# Side-chain changes in a minibinder for the ribonuclease P protein component

The target is the ribonuclease P protein component from Actinomycetes: MLHRGHRMRDGEEFRRTMRRGTKAVTPTVVAHVAPGTDGVRSVGFVVSKAVGPAVVRNRVKRRLRHLMAQRIERLPAGTRVVVRALPPAATADSLADDLDASLDRGLRRSADRTATSVGRS

The starting design is a minibinder of 63 residues: MSLKFSDKELNEISIKLYNLFRAGGNVKTYAPHGITSEKIRAMFYQMFPDGPELAEEAVSLLQ

In silico complex, binder last:
């Protein structure tokens, strides 16, 4: 299970990650990826009201927490991730694959942004 | 953009988009059925505060 120390609880951290992080869209989820200021890996989840009623949204969030618990230690130290669920996340068989694709793309784009900024000097 | 969707409509559009993606279709194939680039953009603009960047990526998934 995703440990409490890895759960993003601060509303400002959520907003900063979504606003300033690199973004990767798939049909079922959007990942926002940003570096942090310490070595702690932190993950937050947002499930759109369009997904369904509260019981459905809570089920989707629980599935995403489970999937992220299996992936958290593979992220670079200090990584902040916000995972946004789109309505197909409630039923799609591809959720795990889409999450992996969004994380891989978001991390690659984050690394490219950093490398581009440094490489110009 | 004047399109505005209820939560139910957003759900329906998102699921149609997912099915189109998995079937290997594209926007031109599904436009007569109501899935256009404009609708995809409006959906993302409504669902996300920073929708323009996400909308363009979503449209490109169907290219």
């Amino acid at each position: 299970m995703l440990h409490r120390g890895h759960r993003m609880r601060d509303g400002e951290e959520f907003r900063r990650t979504m606003r300033r992080g690199t973004k990767a869209v798939t049909p079922t989820v959007v990942a926002h990826v940003a570096p942090g200021t310490d070595g702690v890996r932190s993950v937050g989840f947002v499930v759109s009201k369009a997904v369904g009623p509260a019981v459905v949204r809570n089920r989707v969030k629980r599935r995403l927490r489970h999937l992220m618990a299996q992936r958290i230690e593979r992220l670079p130290a200090g990584t902040r991730v916000v995972v946004r669920a789109l309505p197909p996340a409630a039923t799609a068989d591809s959720l795990a694959d889409d999450l992996d694709a969004s994380l891989d793309r978001g991390l690659r784009r984050s690394a490219d942004r950093t490398a581009t900024s440094v490489g110009r000097s | 953009m004047s399109l505005k969707f209820s939560d139910k409509e957003l759900n329906e559009i998102s699921i149609k988009l997912y099915n189109l993606f998995r079937a290997g279709g594209n926007v031109k194939t599904y436009a007569p059925h109501g899935i256009t680039s404009e609708k995809i953009r409006a959906m993302f603009y409504q669902m996300f505060p920073d929708g323009p960047e996400l909308a363009e990526e979503a449209v490109s998934l169907l290219q």

The binder meets the target along two helices and a loop. Its first helix runs from the target's Lys49, Ala50 and Val51, past Pro87 and Pro88, to the loops bearing Pro27 and Ser94. Its fourth helix and the preceding loop cover target strands, where nonpolar Val25 and Val30 lie near positively charged Lys23 and Arg84.

All structures and effects on binding described here are computed, not measured. Each round makes one mutation in the template, the best design so far, which at first is the starting design.

Round 1. Phe21→Asn changes a residue of the binder's first helix that rests against the target's Pro27. In the prediction, the variant looks like a worse binder than the template. No reliable bound arrangement emerges, so the new contacts are unknown. Aromatic rings stack well against proline, and a small polar amide probably makes a poor substitute.

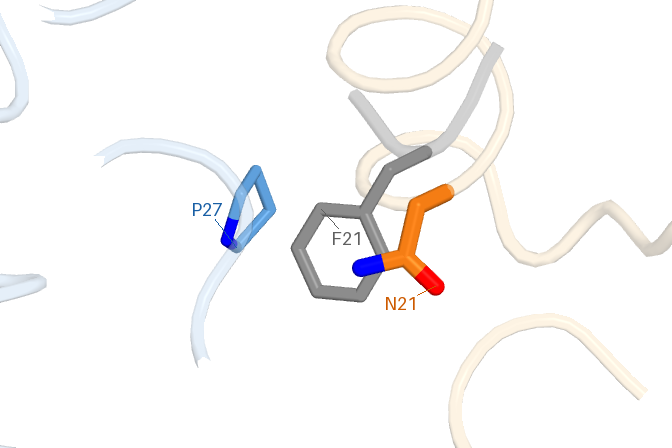
Phe21→Asn near the target's Pro27, with the old side chain in gray, the new one in orange and the target in blue. Here and below, any dashes link polar atoms that lie close in one sampled model; some don't hold up in repeat predictions, and the text doesn't count them.

Round 2. Leu54→Glu alters a fourth-helix residue that lies against the target's Lys23, Val25 and Val30. Predicted affinity for the target worsens. The variant cannot be placed with confidence. Although glutamate could in principle pair with the lysine, the likely cost is leucine's close, nonpolar fit against the two valines.

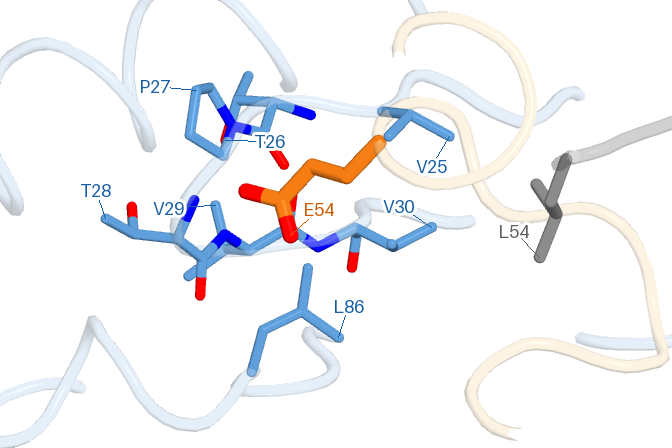
Leu54→Glu, laid onto the template's pose, with target residues including Val25, Val30 and Leu86.

Round 3. Ser37→Pro falls in the binder's third helix, where the serine has no persistent contact with the target. With this mutation, modelled binding suffers. The bound position is uncertain, and no lost contact explains the result. Proline restricts the backbone and lacks an amide hydrogen, so it may disturb the binder's own fold.

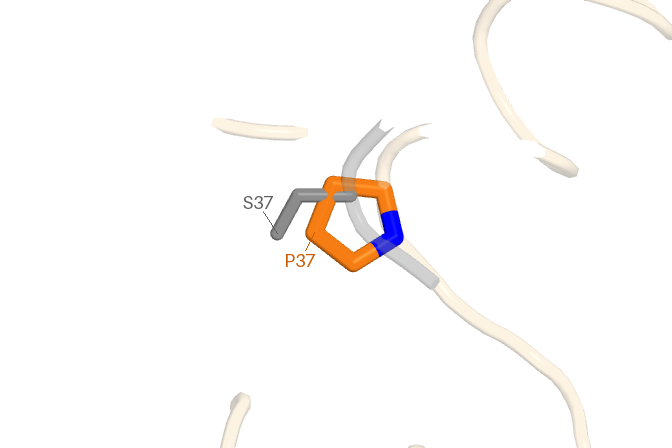
Ser37→Pro, with no target residue close enough to be drawn.

Round 4. Glu53→Tyr replaces a fourth-helix residue that forms a salt bridge with the target's Lys23. Introduced into the template, it produces essentially no net change in predicted binding, and it is not kept. Where the tyrosine sits is unresolved. The salt bridge may contribute little, or the ring may make up for its loss in some other way.

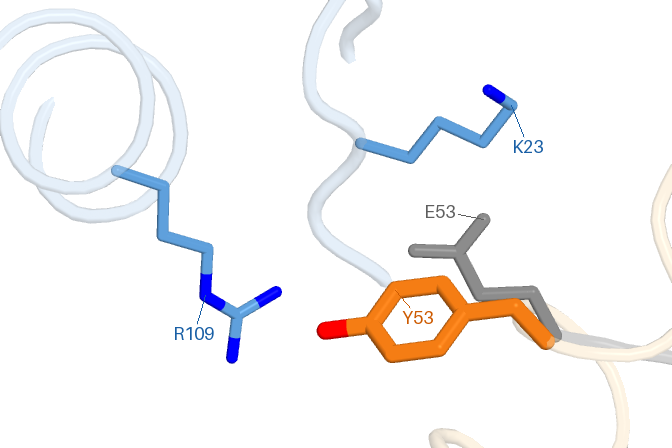
Glu53→Tyr with the target's Lys23 and Arg109.

Round 5. Leu54→Phe puts an aromatic ring in place of the leucine that touches the target's Lys23, Val25 and Val30. This mutation is predicted to weaken binding. There is no dependable model of its contacts, but since phenylalanine is also nonpolar, the result suggests that size and shape matter here too.

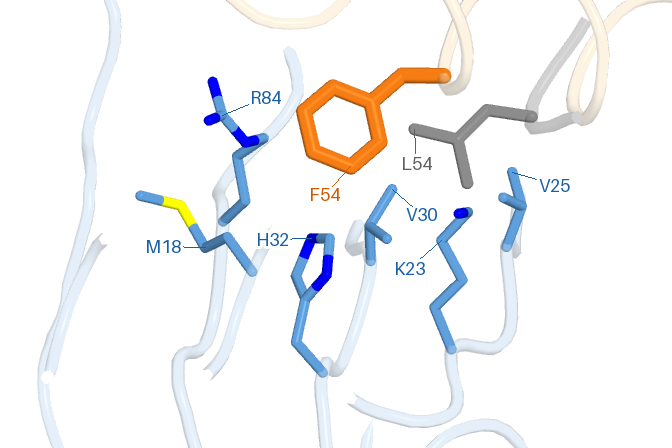
Leu54→Phe among target residues including Lys23, Val25, Val30 and His32.

Round 6. Tyr18→Leu changes a first-helix residue that nestles among the target's Pro27, Thr28, Pro88 and Ala92 and hydrogen bonds to its Ser94. As modelled, the variant looks like a poorer binder than the template. Its placement is doubtful. Leucine has neither a broad ring nor a hydroxyl, so both packing and hydrogen bonding may suffer.

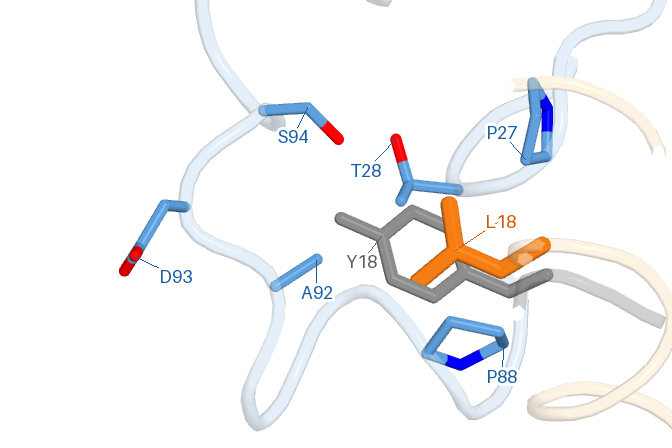
Tyr18→Leu with target residues including Pro27, Thr28, Pro88 and Ser94.

Round 7. Asp7→Gln alters a residue early in the first helix that touches the target's Lys49 and Ala50. Computed affinity for the target declines. The glutamine's contacts cannot be trusted. A short acidic side chain may suit this spot beside a lysine better than a longer, neutral one.

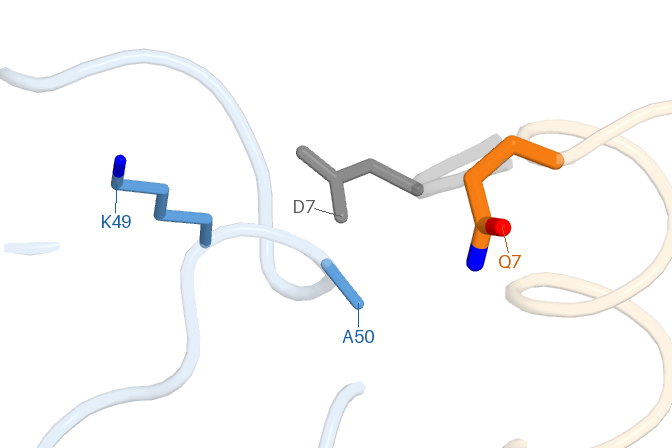
Asp7→Gln, superposed on the template's pose, with the target's Lys49 and Ala50.

Round 8. Leu61→Pro replaces a residue near the end of the fourth helix that leans on the target's Val25 and Thr26. Here, predicted binding suffers. No clear bound structure results. Proline probably gives up leucine's nonpolar reach and may also distort the end of the helix.

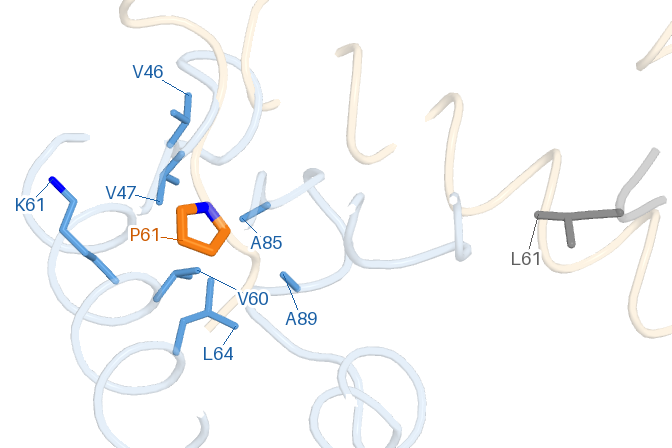
Leu61→Pro, laid onto the template's pose, with target residues including Val46, Val47, Val60 and Leu64.

Round 9. Asp7→Glu keeps the negative charge next to the target's Lys49 and Ala50 while adding a methylene group. Placed in the template, it produces a predicted loss in binding. The geometry of the complex is unsettled. Because glutamine and glutamate both fall short, aspartate's shorter length seems to matter, and charge alone appears insufficient.

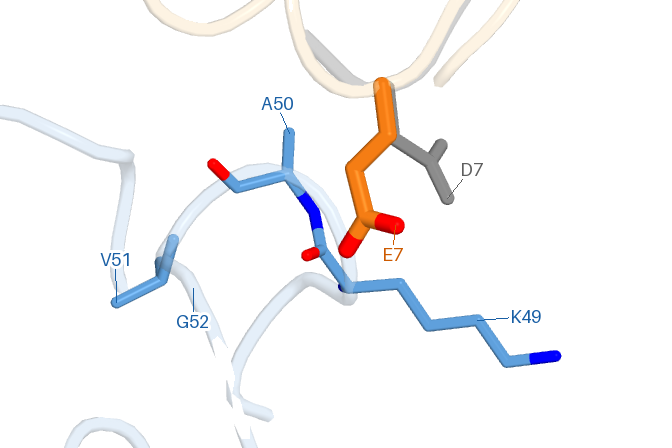
Asp7→Glu, overlaid on the template's pose, with the target's Lys49, Ala50, Val51 and Gly52.

Round 10. Leu54→Ile exchanges the leucine over the target's Lys23, Val25 and Val30 for its isomer. The mutation weakens computed binding. The new packing cannot be established. Isoleucine matches leucine in size but branches nearer the backbone, which may spoil the fit or suit the helix less well.

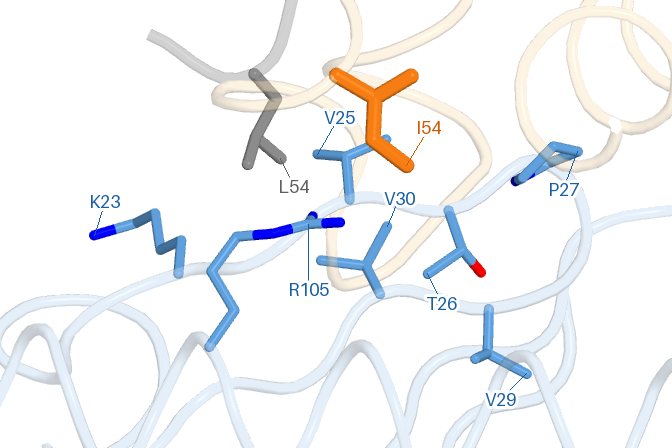
Leu54→Ile, laid onto the template's pose, with target residues including Lys23, Val25 and Val30.

Round 11. Phe48→Met changes a binder loop residue that presses against the target's Val30, Arg84 and Leu86. By the prediction, the variant looks like a worse binder than the template. Its position on the target is ill defined. Methionine is nonpolar but slender and flexible, and it probably covers this patch less well than a flat, rigid ring.

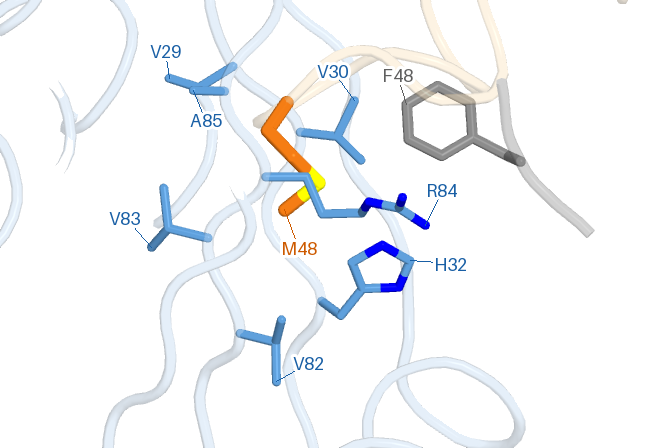
Phe48→Met, superposed on the template's pose, with target residues including Val30, His32 and Arg84.

Round 12. Tyr18→Ile replaces the tyrosine that touches the target's Pro27, Thr28, Pro88 and Ala92 and hydrogen bonds to its Ser94. Expected affinity for the target worsens. No trustworthy contacts are available. Together with leucine, this suggests that an aliphatic side chain is not enough, though neither variant separates the value of the ring from that of the hydroxyl.

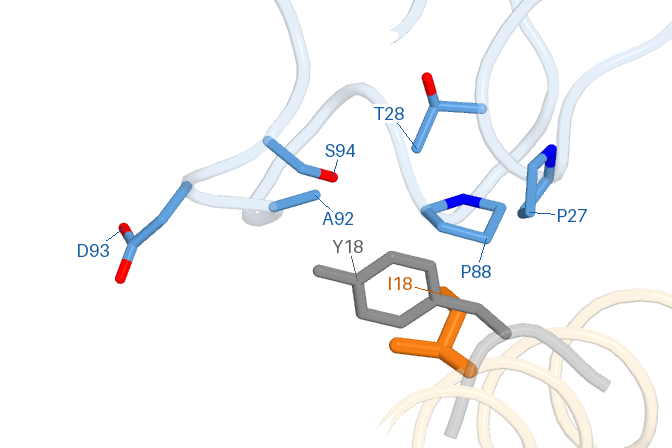
Tyr18→Ile, overlaid on the template's pose, with target residues including Pro27, Pro88, Ala92 and Ser94.

Round 13. Leu10→Lys alters a first-helix residue that rests on the target's Ala50. With this change, modelled binding suffers, and the starting design remains the template. The lysine cannot be located reliably. It may trade a nonpolar contact for an unwelcome positive charge near the target's Lys49.

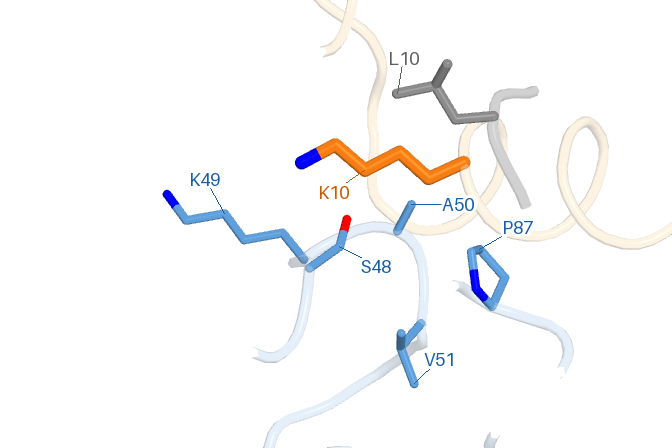
Leu10→Lys, laid onto the template's pose, with target residues including Lys49, Ala50 and Pro87.

Round 14. Leu62→Tyr changes a residue at the end of the fourth helix that has no lasting contact with the target. Introduced into the template, it produces a large predicted gain in binding, and the variant becomes the new template. The tyrosine only grazes the target's Pro27. Elsewhere, the binder's Ile15 now meets the target's Pro87, its Leu61 reaches the target's Pro27, and the backbone of its Met47 hydrogen bonds to the target's Arg84. The tyrosine's own contact hardly explains so large a gain, so it may act indirectly, helping the binder settle across the site.

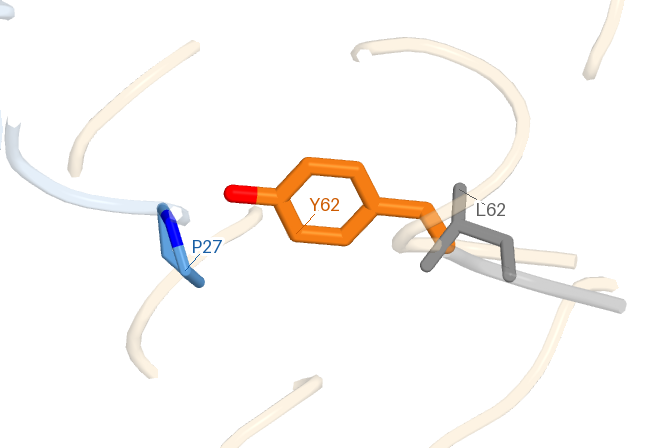
Leu62→Tyr with the target's Pro27.

Round 15. Gly51→Asp adds a side chain in the binder loop before the fourth helix, where the glycine makes no consistent target contact. This mutation is predicted to strengthen binding, and it joins Tyr62 in the template. The aspartate lies against the target's Lys23 and forms a salt bridge with it, while the binder's Glu57 loses a hydrogen bond to the backbone of the target's Val25. The new charge pair probably outweighs that loss.

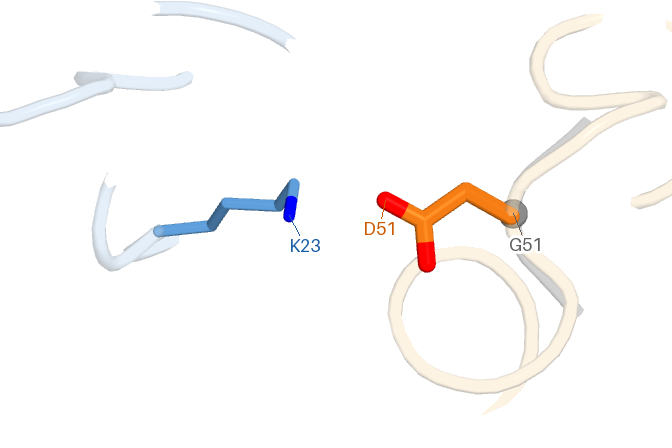
Gly51→Asp with the target's Lys23.

Round 16. Leu54→Tyr places a phenol ring where leucine contacts the target's Lys23, Val25 and Val30. As computed, the variant looks like a worse binder than the template and is set aside. Tyrosine keeps contact with the target's Lys23 and Val25 but loses Val30. The binder's Glu57 regains its hydrogen bond to the target's Val25 backbone, but its Phe48 no longer rests against the target's Arg84 and Leu86. The larger ring seems to disturb nearby packing, consistent with a preference for leucine's shape over every replacement tried.

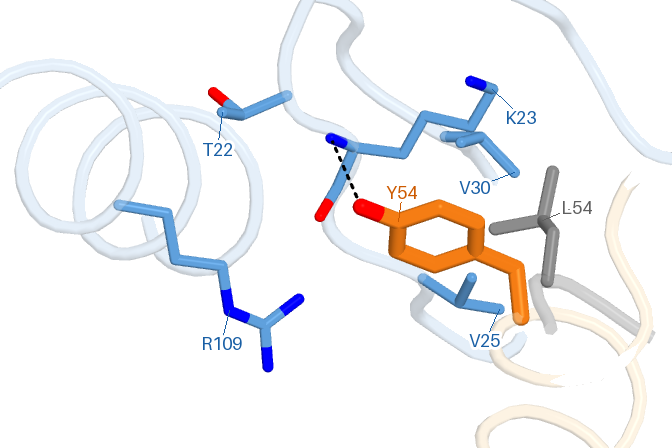
Leu54→Tyr with target residues including Lys23, Val25, Val30 and Arg109.

Round 17. Phe48→Glu puts an acid in place of the ring that covers the target's Val30, Arg84 and Leu86. Predicted affinity worsens sharply, and the template is unchanged. Glutamate touches the target's Arg84 and forms a salt bridge with it, but leaves Val30 and Leu86. The binder's Asn11, Ile15 and Phe44 gain contacts with the target's Pro87, Pro88 and Leu86, respectively. Meanwhile, the binder's Met47 parts from the target's Pro87, and its Arg22 and Glu57 lose their respective salt bridges to the target's Asp93 and Arg105. A charge pair apparently cannot replace the ring's nonpolar packing.

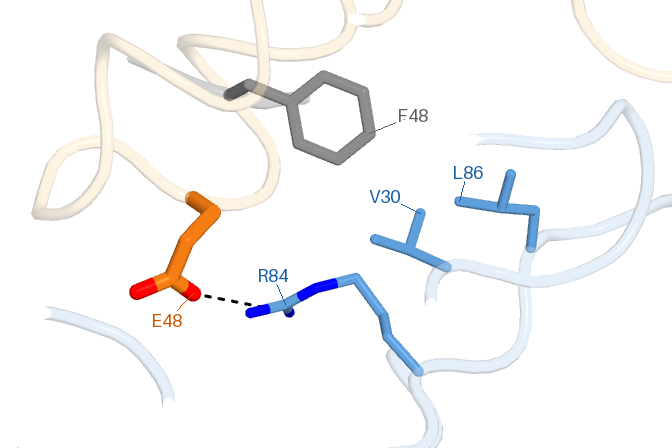
Phe48→Glu with the target's Val30, Arg84 and Leu86.

The best design carries Gly51→Asp and Leu62→Tyr. It has a confidently modelled interface and is predicted to bind far better than the starting design.

Its sequence is: MSLKFSDKELNEISIKLYNLFRAGGNVKTYAPHGITSEKIRAMFYQMFPDDPELAEEAVSLYQ

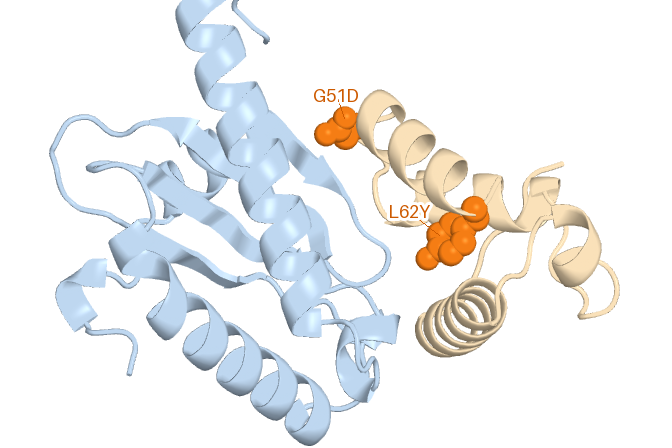
The whole final complex, with the target in pale blue, the binder in pale orange and the binder's changed side chains, Asp51 and Tyr62, as orange spheres.

Against this target, the predictions favor closely fitted nonpolar side chains with acidic partners for nearby positive charges. Over the target's strands, they favor the ring of binder Phe48 and the particular shape of binder Leu54, with Leu61 extending the packing. Around the target's Pro27, they favor the binder's aromatic Tyr18, Phe21 and Tyr62, although the last makes little direct contact. Beside the target's Lys49 and Ala50, they prefer the binder's short, acidic Asp7 and nonpolar Leu10. They also favor binder Asp51 as a partner for the target's Lys23, whereas binder Glu53 tolerates a change to tyrosine. The binder's Asn11, Arg22 and Glu57 supply further polar contacts whose individual worth is untested.

The predictions disfavor charge at binder positions 10, 48 and 54, loss of the rings at 18, 21 and 48, a longer side chain at 7, and proline at helical positions 37 and 61. Even conservative exchanges, such as Leu54→Ile and Asp7→Glu, are predicted to weaken binding.